# Minibinder design against Accessory Sec system protein Asp3

Target, Asp3: MIKIKENESRRIYWGDTVLADYLWGSTIQATAQGSVQFQNPLMPSGQVLKTWYSQTNFGATRQIPSLSLLKREQDYELVITMEATPAHTVMVEIVFKDRFGEVIGRRVTAEGRLPFTYPDQAYAYEVRLLSAGMQEFVFHYFTIQPISSEGAEVLA

Starting binder: GRYERLRRELDRKAERYARKAVREGNVQGALDELRDEMQEIFDEEDIDSDDFNELFFFALRRFYEYLAQQ

This is the structural model for those sequences.
Amino acid sequence: MIKIKENESRRIYWGDTVLADYLWGSTIQATAQGSVQFQNPLMPSGQVLKTWYSQTNFGATRQIPSLSLLKREQDYELVITMEATPAHTVMVEIVFKDRFGEVIGRRVTAEGRLPFTYPDQAYAYEVRLLSAGMQEFVFHYFTIQPISSEGAEVLA
Amino acid sequence: GRYERLRRELDRKAERYARKAVREGNVQGALDELRDEMQEIFDEEDIDSDDFNELFFFALRRFYEYLAQQ
């Protein structure tokens, strides 16, 4: 087997709950290969459109989490592959929680890349899509990949 | 090698925690303990993240499978 592209690491797709996720008069259509087209020109800004979890509650959901564990104090980059109309009107957010479920940090971007350090106190995390004036978008997937601390520097 | 040894170890732990869950009537607690052990493995071991992702989801799937067999 010939080696494929470097970005063939685990891709996080919308998930098996596509039909259960549409709300607020939205139209959600699965496309090929796990992609989702989401349309709602009346969607309020600030609305959470989708959440992926690293921890689920057995009594509430009986589902395996969509997200794997991360190594504490490791640097990562979340890279999302998505097209929004208008551009930059769907934001991606990562929220860090301690063992008691309290938010201990968050990062957000309207761009396609989100560098972060997984906090030493984090027990779980969530990734969310948020509307910022979106009329529609196509979501393909995102990845979360470690980056070396030497290679994580970003010039302002 | 190392991946296969960890896979077998996590399979055994998944079964052990599933039986503990039933014995003690506390599925969430057993699941949290299994998750805590996997977090320690990932934090302490220099294991590839793609390999660990496979082990993580494997162990959780096995836990639910063993739980259903109880």
């Amino acid at each position: 087997m010939i080696k494929i592209k470097e970005n063939e690491s685990r891709r996080i797709y919308w998930g098996d709950t596509v039909l259960a996720d549409y709300l607020w008069g939205s139209t959600i259509q699965a496309t090929a290969q796990g992609s989702v087209q989401f349309q709602n020109p009346l969607m309020p800004s600030g609305q959470v459109l989708k959440t992926w979890y690293s921890q689920t509650n057995f009594g509430a959901t009986r589902q395996i989490p969509s997200l794997s564990l991360l190594k504490r104090e490791q640097d990562y980059e979340l890279v999302i592959t998505m097209e929004a109309t208008p551009a930059h009107t769907v934001m991606v957010e990562i929220v860090f929680k301690d063992r008691f479920g309290e938010v201990i940090g968050r990062r957000v971007t309207a761009e396609g890349r989100l560098p972060f350090t997984y906090p030493d106190q984090a027990y779980a995390y969530e990734v969310r899509l948020l509307s910022a004036g979106m009329q529609e978008f196509v979501f393909h997937y995102f990845t979360i990949q470690p980056i070396s601390s030497e290679g994580a520097e970003v010039l302002a | 090698g190392r991946y296969e040894r960890l896979r077998r170890e996590l399979d055994r732990k998944a079964e052990r925690y599933a039986r503990k869950a039933v014995r003690e009537g506390n599925v969430q607690g057993a699941l949290d303990e299994l998750r805590d052990e996997m977090q320690e493995i990932f934090d302490e071991e220099d294991i590839d993240s793609d390999d660990f992702n496979e082990l993580f989801f494997f162990a959780l799937r096995r836990f639910y499978e063993y739980l259903a067999q109880q």

Every structure and binding outcome described here was predicted by computation, not measured.

## F52Y

The F52Y mutant was predicted to bind worse than the starting design. In the binder's third helix, Phe52 had rested against target Leu69, whereas Tyr52 only grazed target Ser68. The added hydroxyl probably suited this hydrophobic contact poorly.

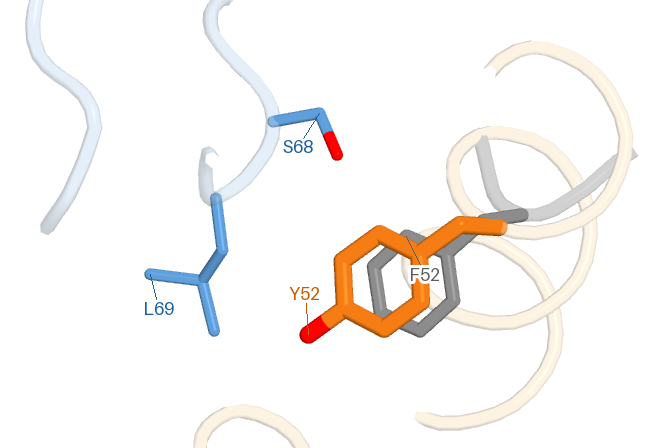
F52Y near target Ser68 and Leu69, with the old side chain gray, the new one orange and target residues blue. In every panel, a dashed line is a polar contact in that particular model; a bond that most other predictions lack is treated as absent in the text.

## R35K+L60H

Predicted affinity fell sharply with R35K+L60H, and the mutant could not be placed reliably on the target. Arg35, in the binder's second helix, had hydrogen-bonded to the backbone of target Ser54 and Tyr123, while binder Leu60 had lain against target Ile64 and Pro65. Lysine lacks arginine's branched array of hydrogen-bond donors, and histidine is more polar than leucine, so either swap could have been responsible.

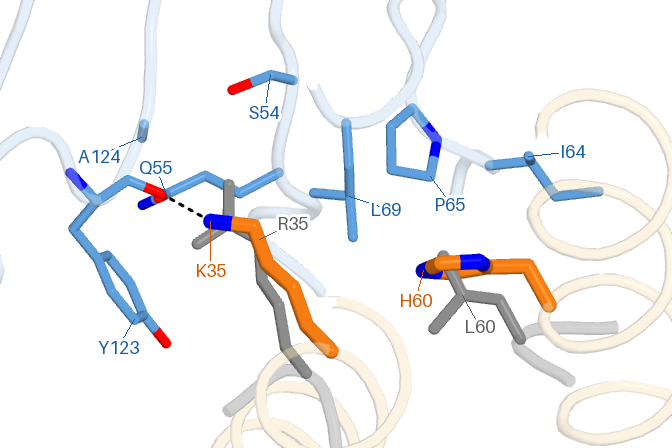
R35K+L60H with target Ser54, Ile64, Pro65 and Tyr123.

## D43Y+F57Y

D43Y+F57Y was predicted to impair binding severely, leaving no trustworthy model of the complex. Binder Asp43 had formed a salt bridge with target Arg72 and a hydrogen bond to its backbone. Phe57, in the third helix, had nestled among target Arg10, Ile64, Ser66, Leu67 and Ser68. Losing the charge or crowding that site with a hydroxyl may explain the result.

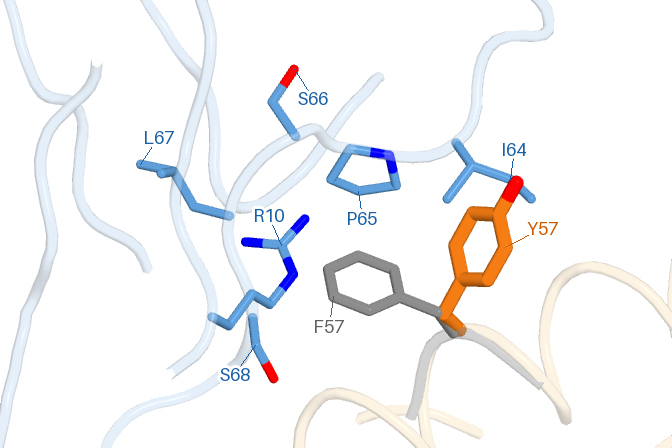
F57Y, laid onto the earlier design's pose, with target Arg10, Ile64 and Leu67.

## D32N+D43N

D32N+D43N left predicted affinity about the same, so the starting design remained the running best. Binder Asn32 made a hydrogen bond to target Gln55, which Asp32 had only brushed. Asn43 gave up the salt bridge but still bonded to the backbone of target Arg72 and touched Lys71. The charge at position 43 therefore seemed dispensable, unless the other swap compensated.

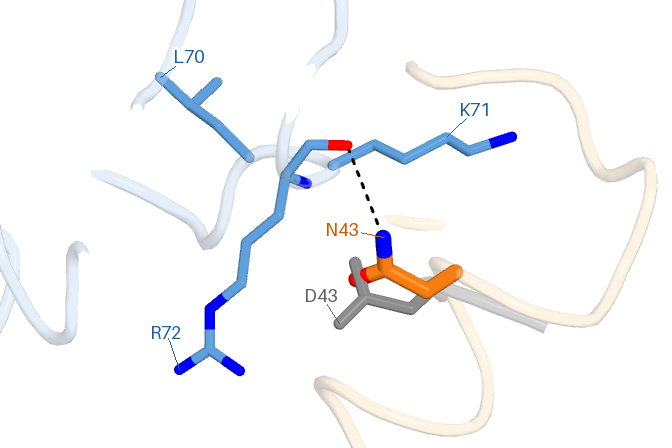
D43N beside target Leu70, Lys71 and Arg72.

## D43E

D43E was predicted to improve binding, and this mutant became the running best. At the end of the binder's second helix, Glu43 kept the hydrogen bond to the backbone of target Arg72 and added contact with Lys71, although the salt bridge was less evident. Its extra methylene may have allowed a more comfortable reach to this loop.

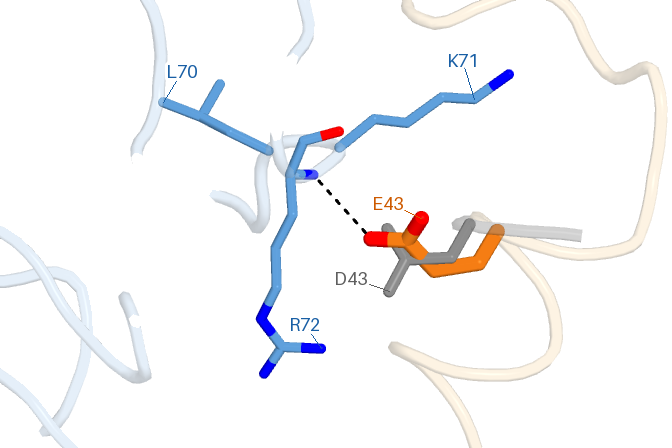
D43E beside target Leu70, Lys71 and Arg72.

## R2E+F56Y

Predicted affinity rose with R2E+F56Y, and both swaps were carried forward. Binder position 2 had no lasting target contact before or after, and Tyr56 lay against target Ser68 and Leu69 just as Phe56 had. Elsewhere, binder Tyr3 gained contact with target Glu6, and binder Asp50 with target Lys5 and Asn7. The swapped residues' own contacts did not explain the gain.

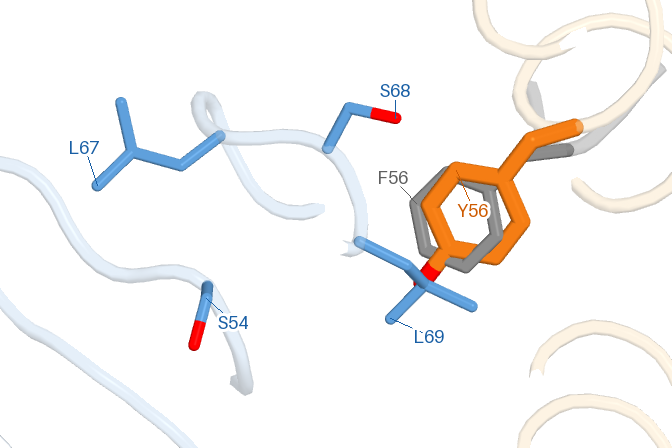
F56Y with target Leu67, Ser68 and Leu69.

## L31F+F42Y

The L31F+F42Y mutant was predicted to bind better and became the running best. Both positions lie in the binder's second helix. Leu31 had scarcely reached target Phe58, but Phe31 met both Phe58 and Pro65. Tyr42 preserved Phe42's contacts with target Leu69, Leu70 and Lys71, and binder Val27 gained contact with target Gly59 and Arg62. Fuller packing by the ring at 31 was a plausible cause, though neither swap was tested alone.

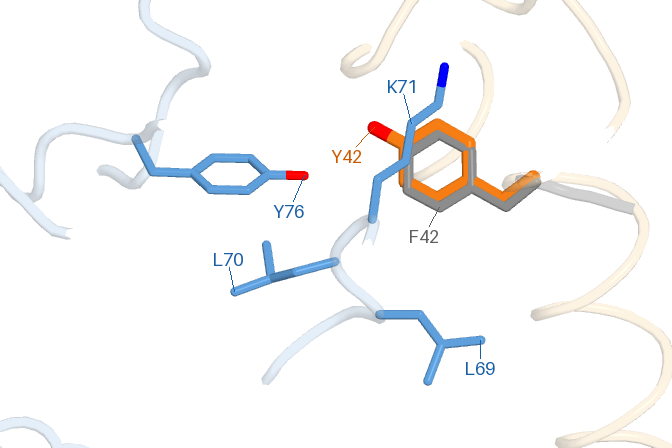
F42Y with target Leu69, Leu70, Lys71 and Tyr76.

## F31Y+E43Q

With F31Y+E43Q, predicted affinity barely moved, and neither swap was kept. Binder Tyr31 held on to target Phe58 but lost Pro65. Gln43, as long as glutamate but neutral, retained the contact with target Lys71 and the bond to the Arg72 backbone. This again suggested that hydrogen bonding mattered more than charge here.

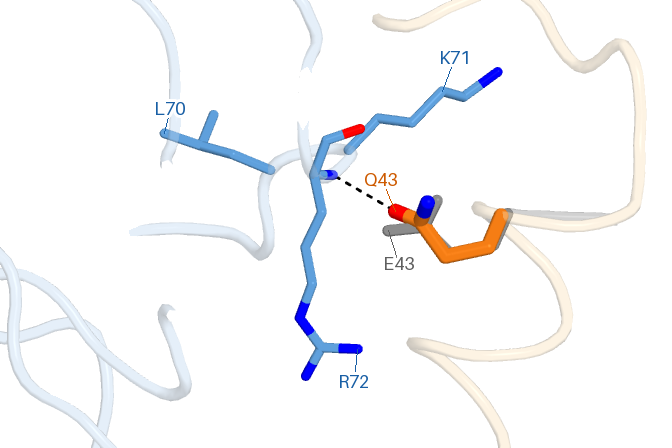
E43Q beside target Leu70, Lys71 and Arg72.

## Q39Y+F57V

Q39Y+F57V brought a large decrease in predicted affinity. Binder Tyr39 lost Gln39's hydrogen bond to the backbone of target Leu70, forming others to Tyr118 and the Tyr123 backbone. Binder Val57 kept none of Phe57's contacts. Valine was probably too small for that site, although the bulky ring at 39 may have contributed.

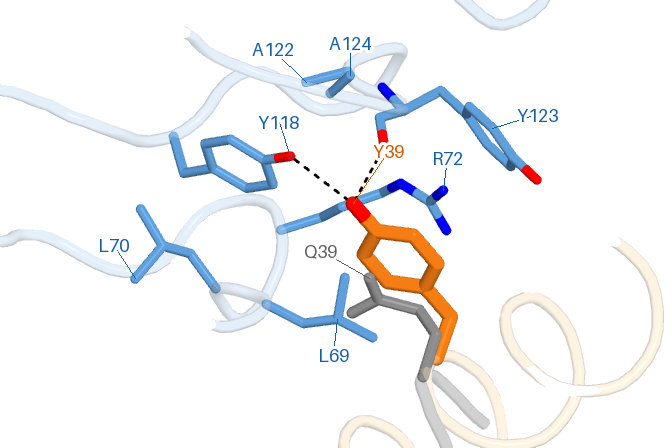
Q39Y with target Leu69, Leu70, Arg72, Tyr118 and Tyr123.

## K20R+V27T

K20R+V27T was predicted to bind about as well as the running best, which stayed in place. Neither lysine nor arginine at binder position 20 engaged the target steadily. Thr27, similar in shape to valine, still touched target Phe58 and Gly59, and losing Arg62 had no evident cost.

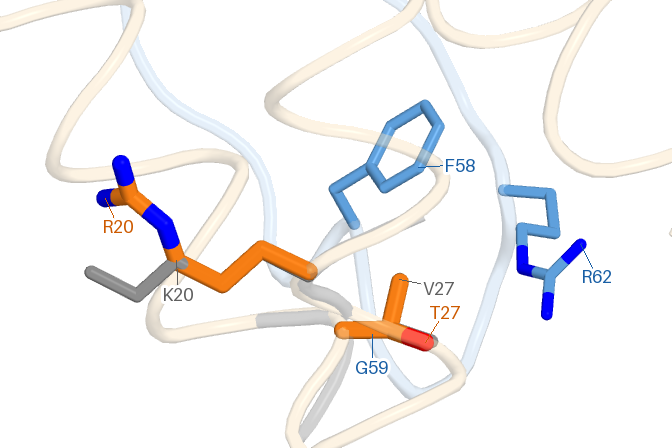
K20R+V27T with target Phe58, Gly59 and Arg62.

## Y42D

Y42D was predicted to impair binding. Binder Tyr42 had spanned target Leu69, Leu70 and Lys71, but Asp42 reached only Lys71. A short, charged side chain apparently could not replace a ring against the leucines, even with a lysine nearby.

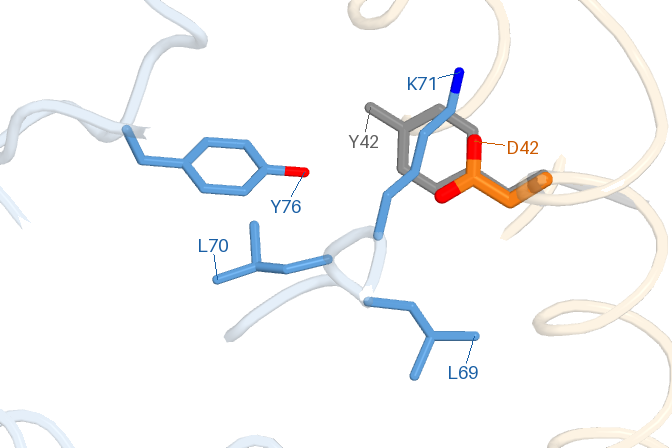
Y42D with target Leu69, Leu70, Lys71 and Tyr76.

## D36E

Predicted affinity was essentially unchanged by D36E, and the swap was not kept. Like Asp36, binder Glu36 lay against target Tyr123 and hydrogen-bonded to it. It also formed a salt bridge with target Arg99, a reminder that an extra contact need not improve a design.

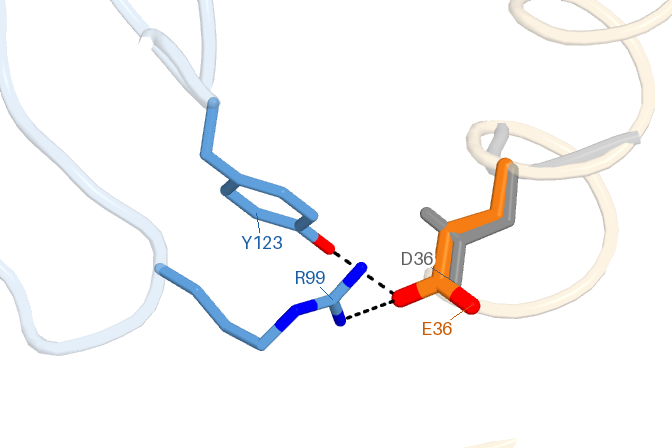
D36E with target Arg99 and Tyr123.

## E4K+D46S

E4K+D46S made little difference to predicted binding, leaving the running best as it was. Binder position 4 had no persistent target contact with either charge. In the loop after the binder's second helix, Ser46 lost Asp46's salt bridge with target Lys3 but kept the backbone hydrogen bond to it. That salt bridge seemed to contribute little.

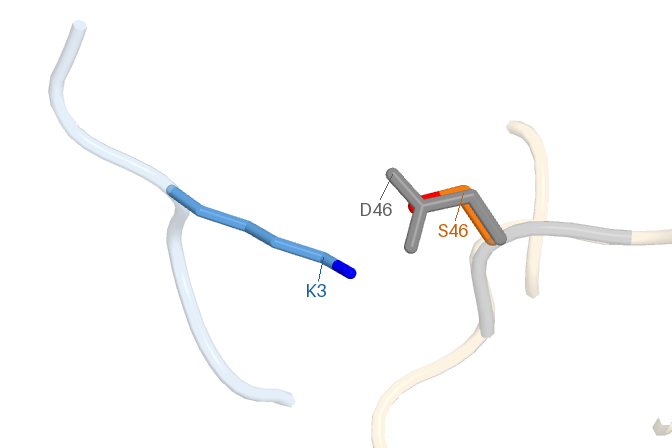
D46S beside target Lys3.

## R35K+L60I

The R35K+L60I mutant was predicted to bind far worse. Binder Lys35 bonded to target Gln55 and the Tyr123 backbone but lost Arg35's bond to the Ser54 backbone. Binder Ile60 touched target Pro65, where Leu60 had touched Ile64. A steep fall even with a conservative partner swap cast suspicion on R35K, without isolating it.

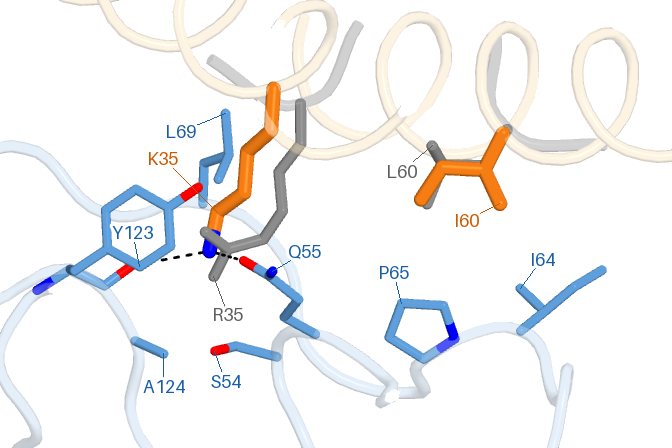
R35K+L60I with target Ser54, Gln55, Ile64, Pro65 and Tyr123.

## D36I

Predicted affinity decreased with D36I. Binder Ile36 still leaned on target Tyr123 but could not make the hydrogen bond that both aspartate and glutamate had supplied. The position thus appeared to favor a polar acceptor over hydrophobic contact alone.

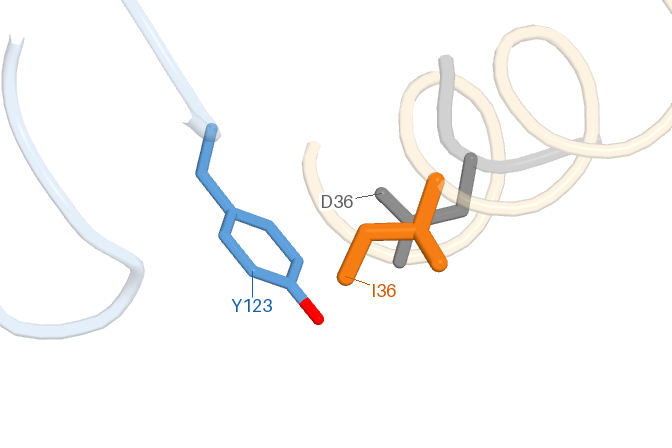
D36I beside target Tyr123.

## R35Q+D48W

For R35Q+D48W, predicted affinity fell steeply. The shorter binder Gln35 only skimmed the target, losing Arg35's hydrogen bonds to the backbone of Ser54 and Tyr123. In the binder's loop, Trp48 met target Leu155, whereas Asp48 had touched Lys5. The tryptophan may have shared the blame, but the result again fitted a need for arginine's reach and donors.

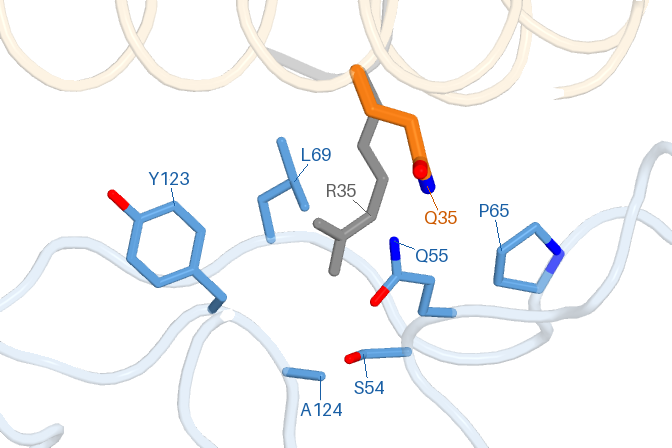
R35Q with target Ser54, Gln55, Leu69 and Tyr123.

## F31H+F57L

F31H+F57L was predicted to impair binding greatly. Binder His31 kept target Phe58 but traded Pro65 for Thr56. Binder Leu57 made only glancing contact with target Ile64, abandoning the rest of Phe57's site. Because F31Y had also lost Pro65 with little apparent effect, the missing ring at 57 was the likelier cause.

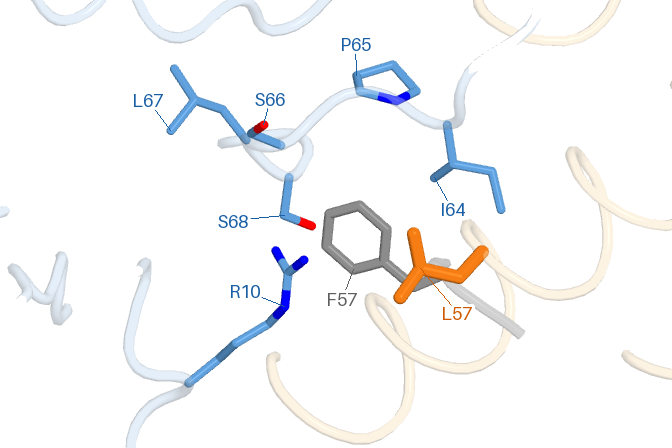
F57L with target Arg10, Ile64, Ser66, Leu67 and Ser68.

## The final design

The best design overall carried R2E+L31F+F42Y+D43E+F56Y. It was predicted to bind far better than the starting design, with a confidently modelled interface.

Final binder: GEYERLRRELDRKAERYARKAVREGNVQGAFDELRDEMQEIYEEEDIDSDDFNELYFFALRRFYEYLAQQ

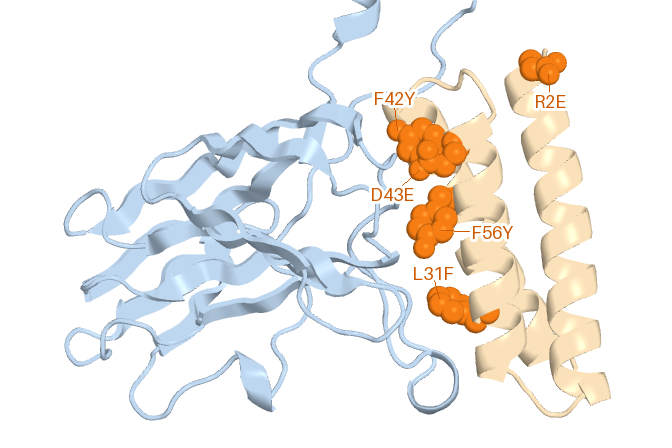
The final complex, with the target pale blue, the binder pale orange and side chains that differ from the start as orange spheres.

## What Asp3 wants from a binder

The predictions favor a binder whose second and third helices cover target Phe58 and the loop from Ile64 to Arg72. Binder Phe57 and Arg35 appeared central, the first filling the site between target Arg10 and Ile64, the second bonding to the backbone of Ser54 and Tyr123. Every mutant that replaced either was predicted to bind far worse, though each also carried another swap.

Around target Leu69, the predictions favor rings: phenylalanine at binder position 52, and tyrosine at 42 and 56, where phenylalanine made the same contacts. An aromatic residue at 31 suits target Phe58. Among polar positions, 36 favors aspartate or glutamate for bonding to target Tyr123, and 43 favors glutamate, or perhaps glutamine, for reaching the Arg72 backbone. Binder Gln39 and Leu60 are best retained, since their replacements appeared only in mutants with much lower predicted affinity.

The predictions argue against a hydroxyl at binder position 52, aspartate at 42, isoleucine at 36, and smaller side chains at 35 or 57. Positions 4, 20, 27, 32 and 46 tolerated the swaps tried, and adding or removing a salt bridge was by itself a poor guide to predicted affinity.